Substitutions in a minibinder against L-threonylcarbamoyladenylate synthase

The target was bacterial L-threonylcarbamoyladenylate synthase: MESIQQEVEEAVRTLRAGGLILYPTDTVWGIGCDAANAEAVARIYALKGSENKKAMLVLCASADMVVRYANRAPGIAFEVMELADKPLTLILPGASGLAENLIPEEGTLGVRIPDHEFCRRLLRAFGRPVVSTSANRSGEPAAATLADTARGIVEGVDFVVDPRFEGHPTRKPSSIVAFTEDGAVRIIRE

The starting binder had 66 residues: SEEEYAEAYGEKQVELTKEETEEALEKIQSLSKKERKKIYKEEKAKREKGEESEDPFVILLLARKN

This is the structural model for those sequences.
């Protein structure tokens, strides 16, 4: 029986080796990698069959981490994030220091700070943003549980986190709000 | 978790200016948690009936659910 600490350590080791993880989040199970590793990012696109899409989000441990990797994010974005009581993804300007094949032409970064025990420990231990995308092939519905996740996804990653650490996710996509650097807002998904 | 991130980015969107966002946030922050929940339930019920609000306060409240 593995402790949460041991599971986090193995996930971190996998991320640092350039590998892919399948892990629980505050929304649905996600496929992740080191967001600065372009080869790992490309592997995720290939696994999902989505090589023509360049808009996966990342998870961050804290607002301080967000600011380092979305360096033109307006202060008001963090006020909105602090008031959220459900999973919220922010699309922020000034993406920096991450894999180029992760960042769309307009230079924005989709980020979330998950309220989720495994994710908090993972992100603090890894110390850098981790890619998060739903654990499904492009065009197929996201599975709510690990048991419902397609075999090709499970077999295509390098480490699958023990489902004991799933916690109490929403099992549905986050809200999405985009900010410009001068503080204007677009509500993309409630 | 967002293959849909790129697709959602291109869908119908509601826009608020900086000033509208700041005013809406101030209003939300001025309310108690109980008041926010009451208003959220009322406005969500309207939305489920097909009513759309142009009030920045309502728009931001529904996007964030307090």
């Amino acid at each position: 029986m593995e402790s949460i600490q041991q599971e986090v350590e193995e996930a971190v080791r996998t991320l640092r080796a350039g590998g892919l993880i399948l892990y629980p989040t505050d929304t649905v199970w996600g496929i992740g990698c080191d967001a600065a590793n372009a080869e790992a990012v490309a592997r995720i696109y290939a696994l999902k069959g989505s090589e023509n899409k360049k808009a996966m989000l990342v998870l961050c441990a804290s607002a301080d981490m967000v600011v380092r990797y979305a360096n033109r994010a307006p202060g008001i974005a963090f006020e909105v994030m602090e008031l959220a009581d459900k999973p919220l993804t922010l699309i922020l300007p000034g993406a920096s220091g991450l894999a180029e094949n992760l960042i769309p032409e307009e230079g924005t970064l989709g980020v979330r700070i998950p309220d989720h025990e495994f994710c908090r420990r993972l992100l603090r231990a890894f110390g850098r943003p981790v890619v998060s995308t739903s654990a499904n092939r492009s065009g197929e519905p996201a599975a709510a549980t690990l048991a419902d996740t397609a075999r090709g996804i499970v077999e295509g990653v390098d480490f699958v986190v023990d489902p004991r650490f799933e916690g109490h996710p929403t099992r549905k996509p986050s809200s999405i709000v985009a900010f410009t650097e001068d503080g204007a807002v677009r509500i993309i998904r409630e | 978790s967002e293959e849909e991130y790129a697709e959602a980015y291109g869908e119908k969107q509601v826009e608020l200016t900086k000033e509208e966002t700041e005013e809406a946030l101030e209003k939300i922050q001025s309310l108690s948690k109980k008041e926010r929940k009451k208003i959220y339930k009322e406005e969500k019920a309207k939305r489920e009936k097909g009513e759309e609000s142009e009030d920045p306060f309502v728009i931001l409240l529904l996007a964030r659910k307090n």

All structures and effects of substitutions were predicted computationally, not measured.

1. L25Y, in the binder's first helix, gave a predicted loss in binding. The leucine had rested against target I76, E79, V80 and L83, a mostly hydrophobic helical surface. Tyrosine may have been too bulky there, although the mutant could not be placed reliably on the target. The starting design remained the baseline.

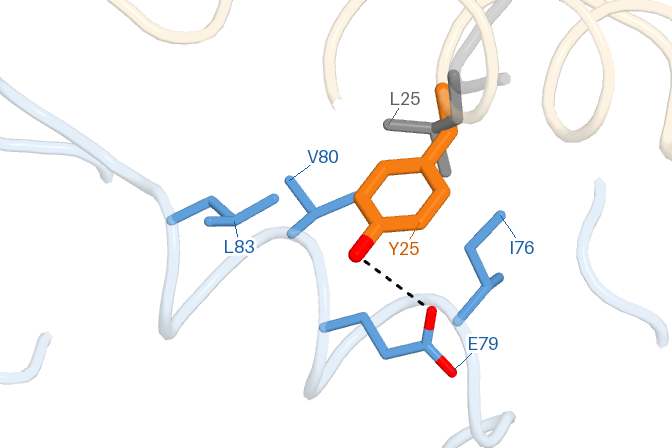
L25Y beside target I76, E79, V80 and L83, with the old side chain gray, the new one orange and target residues blue. Only one of the repeated predictions is pictured each time, with dashes for its possible hydrogen bonds; the text goes by what most predictions agree on, which may be fewer bonds.

2. With I59H in the third helix and K65S in the loop after it, computed binding went up. I59 had only grazed target I187, whereas histidine hydrogen-bonded to target E190. K65 had lain against target K86, while serine hydrogen-bonded to target D85 and, through its backbone, to K86. Binder R36 also gained a salt bridge to D85. Removing a positive charge beside a lysine plausibly helped, but neither substitution was tested alone. Both entered the baseline.

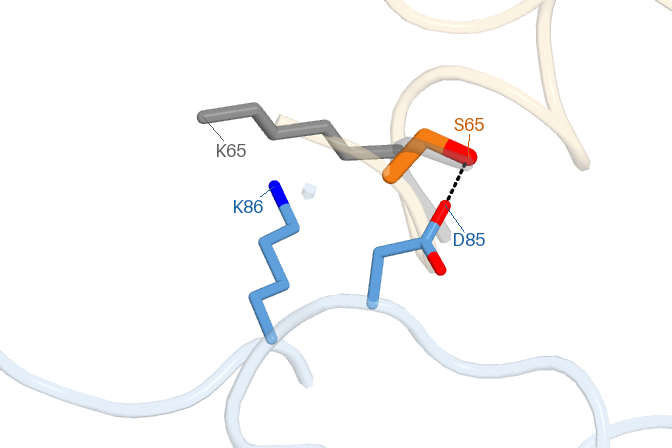
K65S with target D85 and K86.

3. K12T, in the loop before the binder's strand, left computed binding about level. The lysine had skimmed target I187 and I188. Threonine hydrogen-bonded to target R186, but binder Q13 lost its own bond to that arginine, suggesting an even trade. The baseline kept K12.

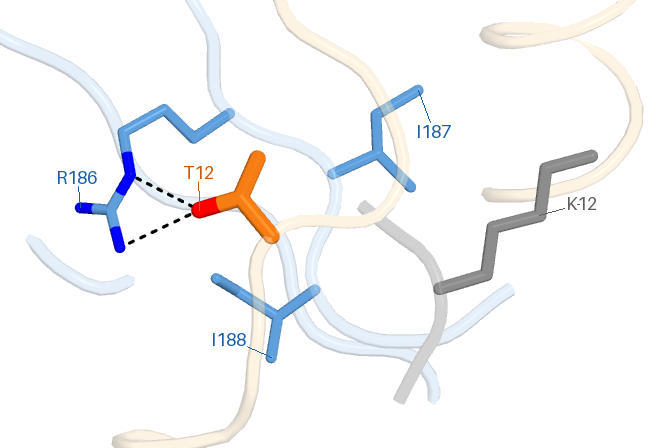
K12T near target R186, I187 and I188, with the old binder overlaid on the new pose.

4. Q13A and N66D together brought no clear predicted change and were not kept. Alanine gave up the loop glutamine's hydrogen bond to target R186 and most of its contact with target I188. At the C-terminus, aspartate stayed against target K86 but lost the bond to the backbone of target D85. Neither hydrogen bond appeared essential.

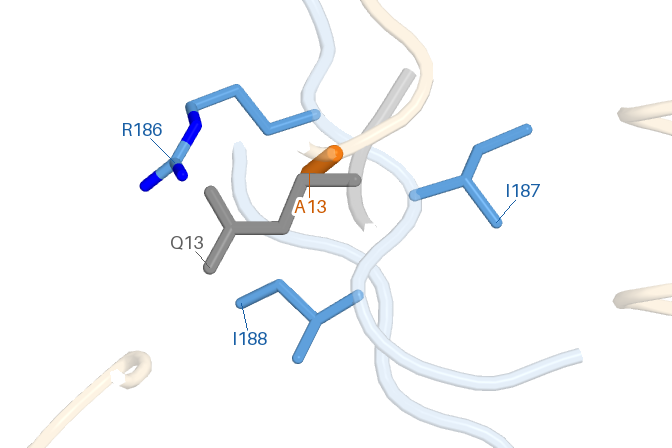
Q13A alongside target R186, I187 and I188.

5. L25A sent computed binding down. Alanine only just reached target I76 and L83, where leucine had covered these along with E79 and V80. Binder I28 picked up contact with L83, apparently too little to compensate. The surface seemed to need a longer side chain, and leucine stayed.

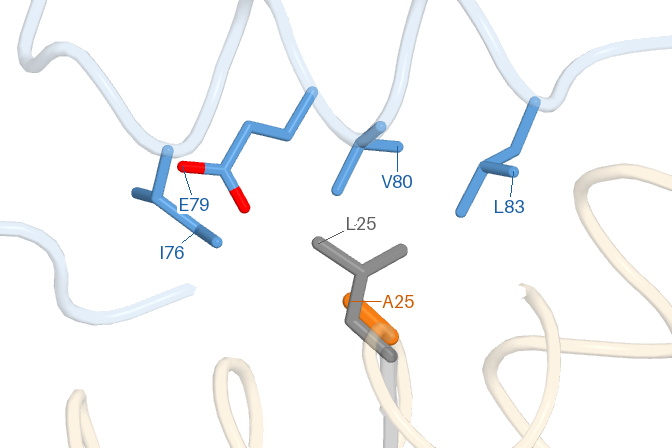
L25A facing target I76, E79, V80 and L83.

6. V14Y, in the binder's strand, made little difference to predicted binding. Both residues formed the same main-chain hydrogen bond with target I187. Strands pair through their backbones, which probably explained the tolerance for a much larger side chain. Valine was retained.

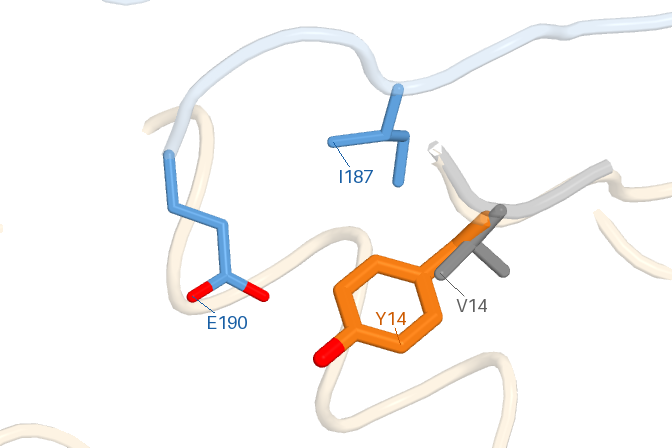
V14Y with target I187 and E190.

7. R64I, at the end of the third helix, produced a large predicted gain. Arginine had touched target L83 and A84 and hydrogen-bonded to the L83 backbone. Isoleucine kept only the A84 contact and an existing main-chain bond with target D85, so added contacts did not explain the result. A compact hydrophobic residue may have suited this nonpolar spot better than a flexible, charged one that is costly to remove from water. I64 joined H59 and S65 in the baseline.

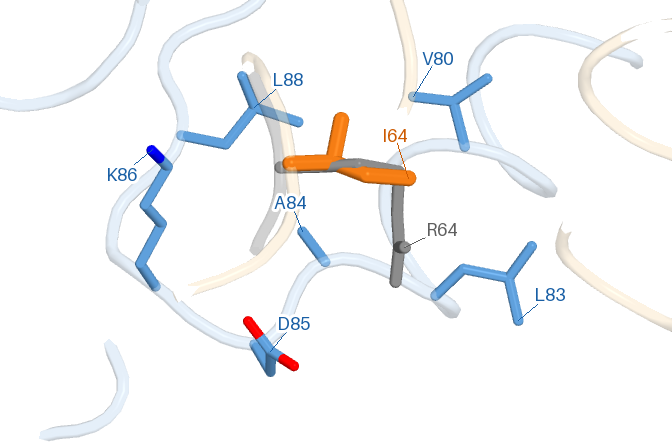
R64I among target V80, L83, A84, D85, K86 and L88.

8. Computed binding held steady with E15D. On the binder's strand, glutamate had leaned on target R186, and the shorter aspartate formed a salt bridge with it. Meanwhile, binder E3 lost its hydrogen bonds to target N136 and S138, possibly offsetting the new ion pair. The substitution was dropped.

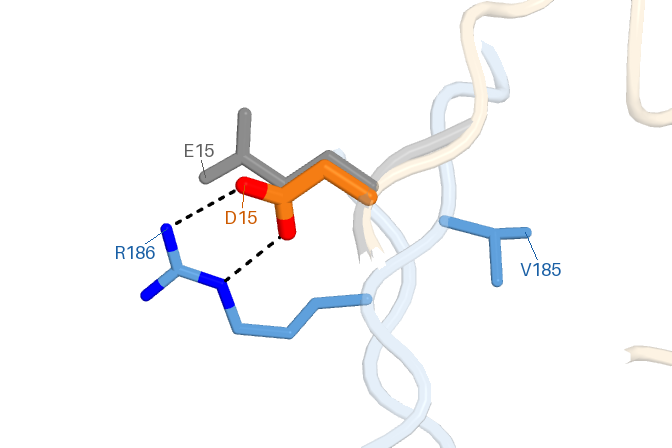
E15D next to target V185 and R186.

9. L62V, in the third helix, gave neither a predicted gain nor a loss. Valine preserved both the backbone hydrogen bond to target K86 and the contact with target E190, so leucine's extra carbon seemed unimportant. The baseline was unchanged.

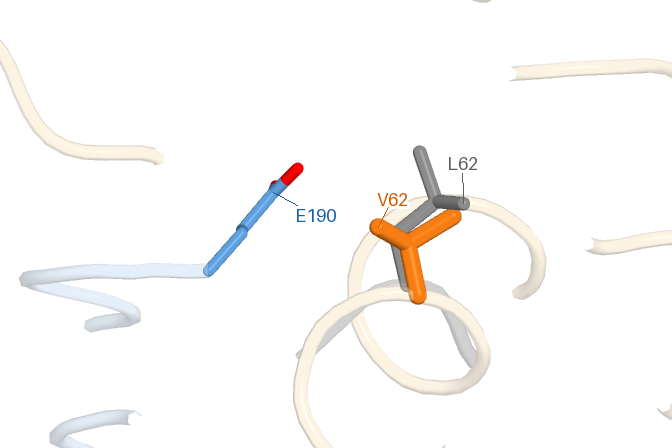
L62V beside target E190.

10. E3W and Y5W, both in the N-terminal loop, left predicted binding much as it was. W3 lost the glutamate's hydrogen bonds to target N136, S138 and G139, and merely brushed target A55 and L57. W5 kept the tyrosine's contacts with target A55 and I91 and also reached P104. The effects may have cancelled or both been small, and neither substitution was carried forward.

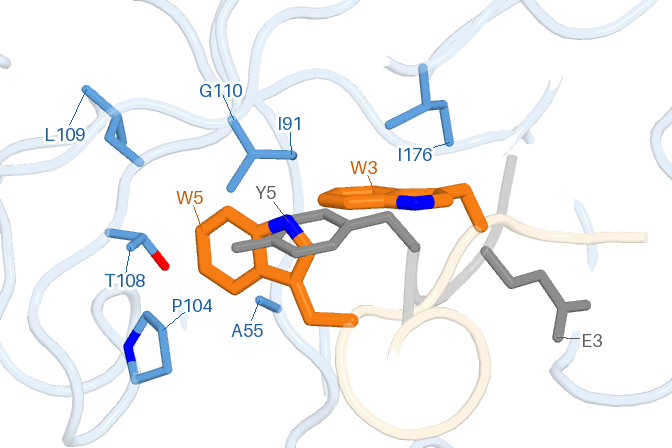
E3W and Y5W with target residues including A55, I91 and P104.

11. Pairing Y9L with L16M was also neutral in the prediction. In the loop, leucine took over the tyrosine's contact with target I188. On the strand, methionine kept the main-chain bond to target V185 and added packing against V185 and I187. The extra hydrophobic contact brought no evident benefit in this pair, which was set aside.

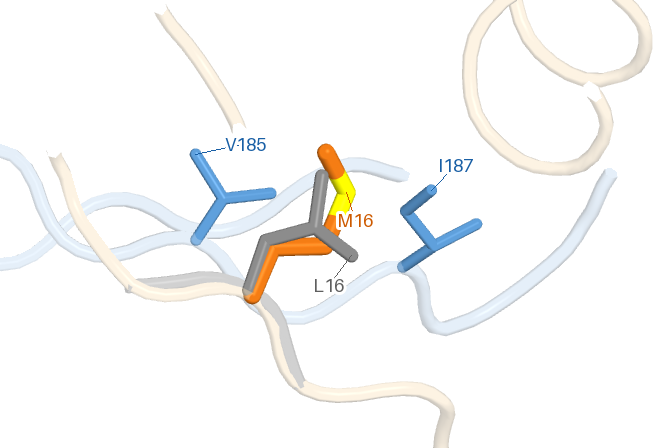
L16M against target V185 and I187.

12. R47M, in the second helix, hardly moved computed binding. The arginine's salt bridge to target E190 gave way to a glancing contact, while binder H59 regained a hydrogen bond to that glutamate. Either this compensated or the bridge was worth little, as is common for exposed ion pairs. Arginine stayed.

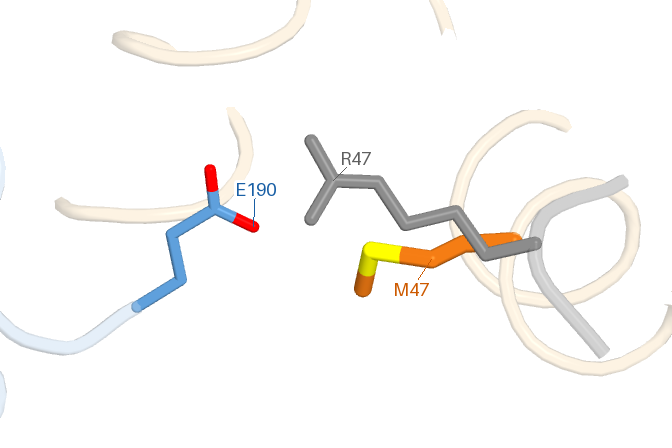
R47M near target E190.

13. E2K with R47T yielded no appreciable predicted change. Binder E2 had formed a salt bridge with target R189, and R47 with target E190, but neither replacement held a lasting contact. Binder K12 and H59 engaged E190 instead, suggesting that the target's charged tail could accept other partners. The pair was not adopted.

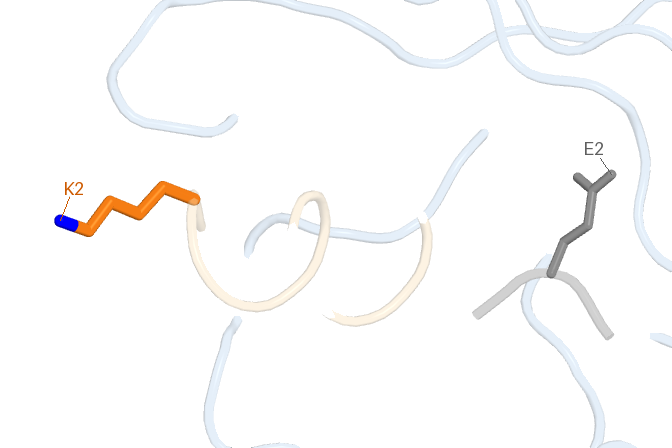
E2K with the old binder overlaid on the new pose and no target residue near enough to draw.

14. After Y9Q, computed binding stayed about the same. The tyrosine had rested on target I188, whereas glutamine found no consistent partner. This single substitution suggested that the loop's aromatic contact contributed little. The baseline kept Y9.

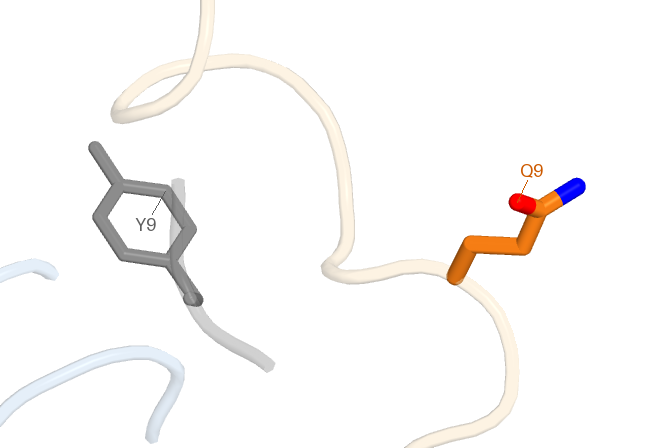
Y9Q with the old binder superimposed on the new pose and no target residue within drawing range.

15. E7L plus Y9S came out roughly even in predicted binding. Serine let go of target I188, while leucine, replacing a glutamate with no stable contact, settled against target I91 and I188. The loop seemed able to cover this hydrophobic patch from another position, and neither substitution was retained.

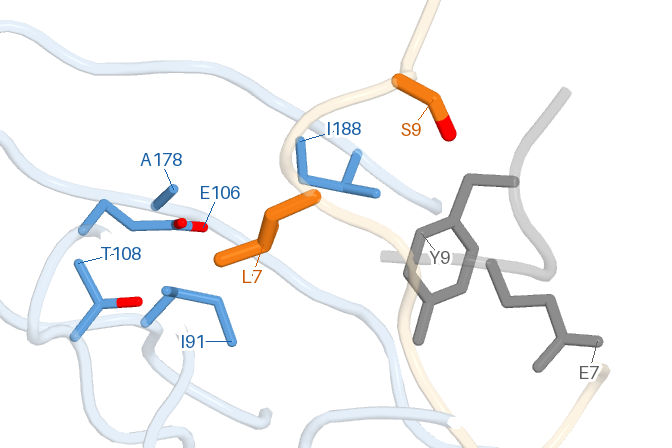
E7L and Y9S near target I91, T108 and I188, with the old binder overlaid on the new pose.

16. N66K had no real effect on computed binding and was left out. Like asparagine, the terminal lysine lay against target D85 and K86, and it added a backbone hydrogen bond to D85. With aspartate also tolerated in mutant 4, this position showed no obvious charge preference.

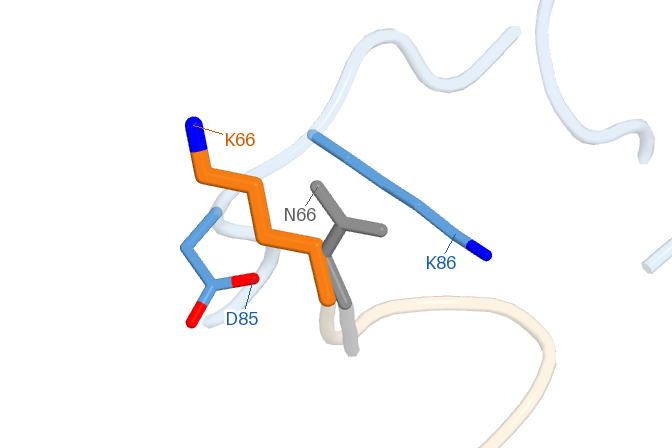
N66K beside target D85 and K86.

17. Predicted binding was essentially unchanged by L62N. Asparagine kept the backbone bond to target K86 and added a hydrogen bond to target E190, while binder E3 lost its bonds to target N136 and S138. As with valine, the backbone seemed to matter more than the side chain. Leucine remained.

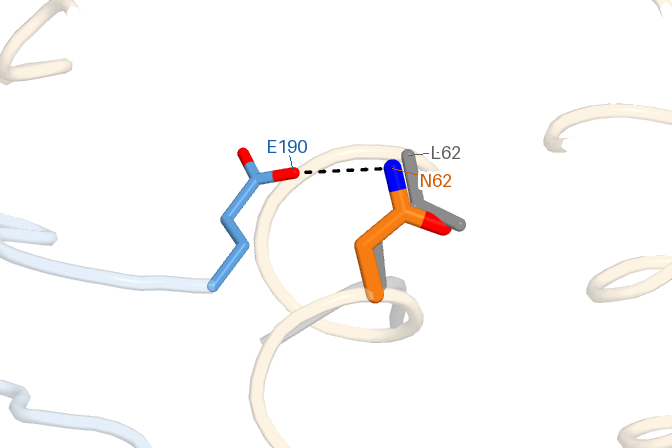
L62N with target E190.

18. L25E left computed binding near the baseline and was not kept. Glutamate reached the same target residues as leucine, I76, E79, V80 and L83, despite bringing a like charge close to E79. Its methylene groups may have supplied enough packing. Given the losses with alanine and tyrosine on earlier baselines, size appeared to matter more here than strict hydrophobicity.

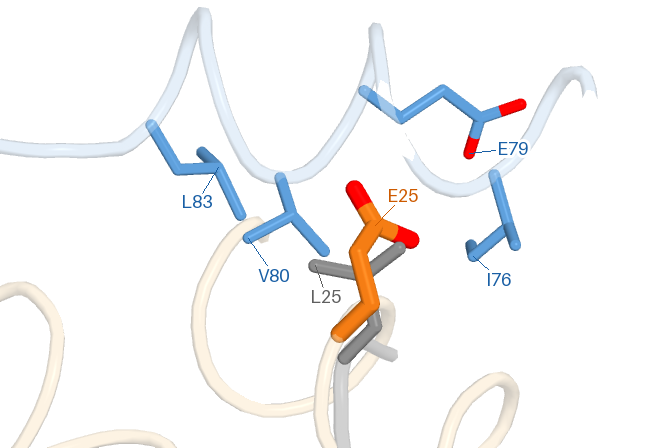
L25E facing target I76, E79, V80 and L83.

The best design overall was mutant 7, which carried I59H, K65S and R64I and showed a large predicted gain over the start: SEEEYAEAYGEKQVELTKEETEEALEKIQSLSKKERKKIYKEEKAKREKGEESEDPFVHLLLAISN

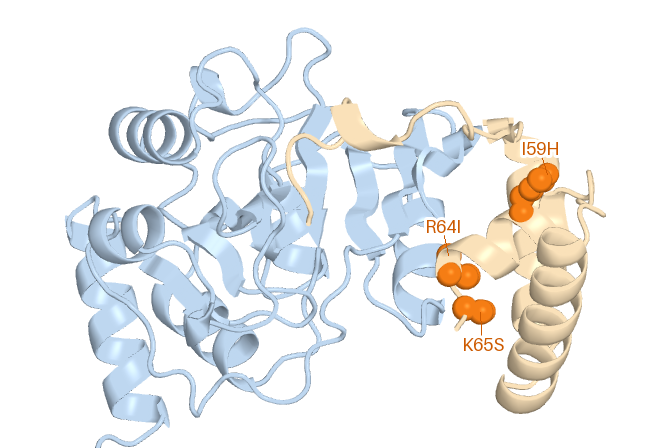
The final complex, with the target pale blue, the binder pale orange and side chains that differ from the start as orange spheres.

The predictions favored a binder that covered the target surface from I76 to A84 with medium-sized side chains. At binder position 64, isoleucine was strongly preferred to arginine. Position 25 accepted leucine or glutamate, while very small or bulky aromatic residues looked like the ones to avoid. Histidine at 59 and serine at 65 were favored as a pair, although their new hydrogen bonds to target E190 and D85 did not persist in the best design.

Backbone hydrogen bonds supplied much of the remaining modelled interface. Binder V14 and L16 paired with target I187 and V185, and binder residues 62 to 65 held target D85, K86 and S175. Positions 14, 16 and 62 tolerated other side chains with those bonds intact, while reworking the N-terminal loop or adding peripheral salt bridges brought no predicted gain. Overall, the predictions favored keeping that backbone arrangement, with a leucine-sized residue at 25 and a compact hydrophobic one at 64.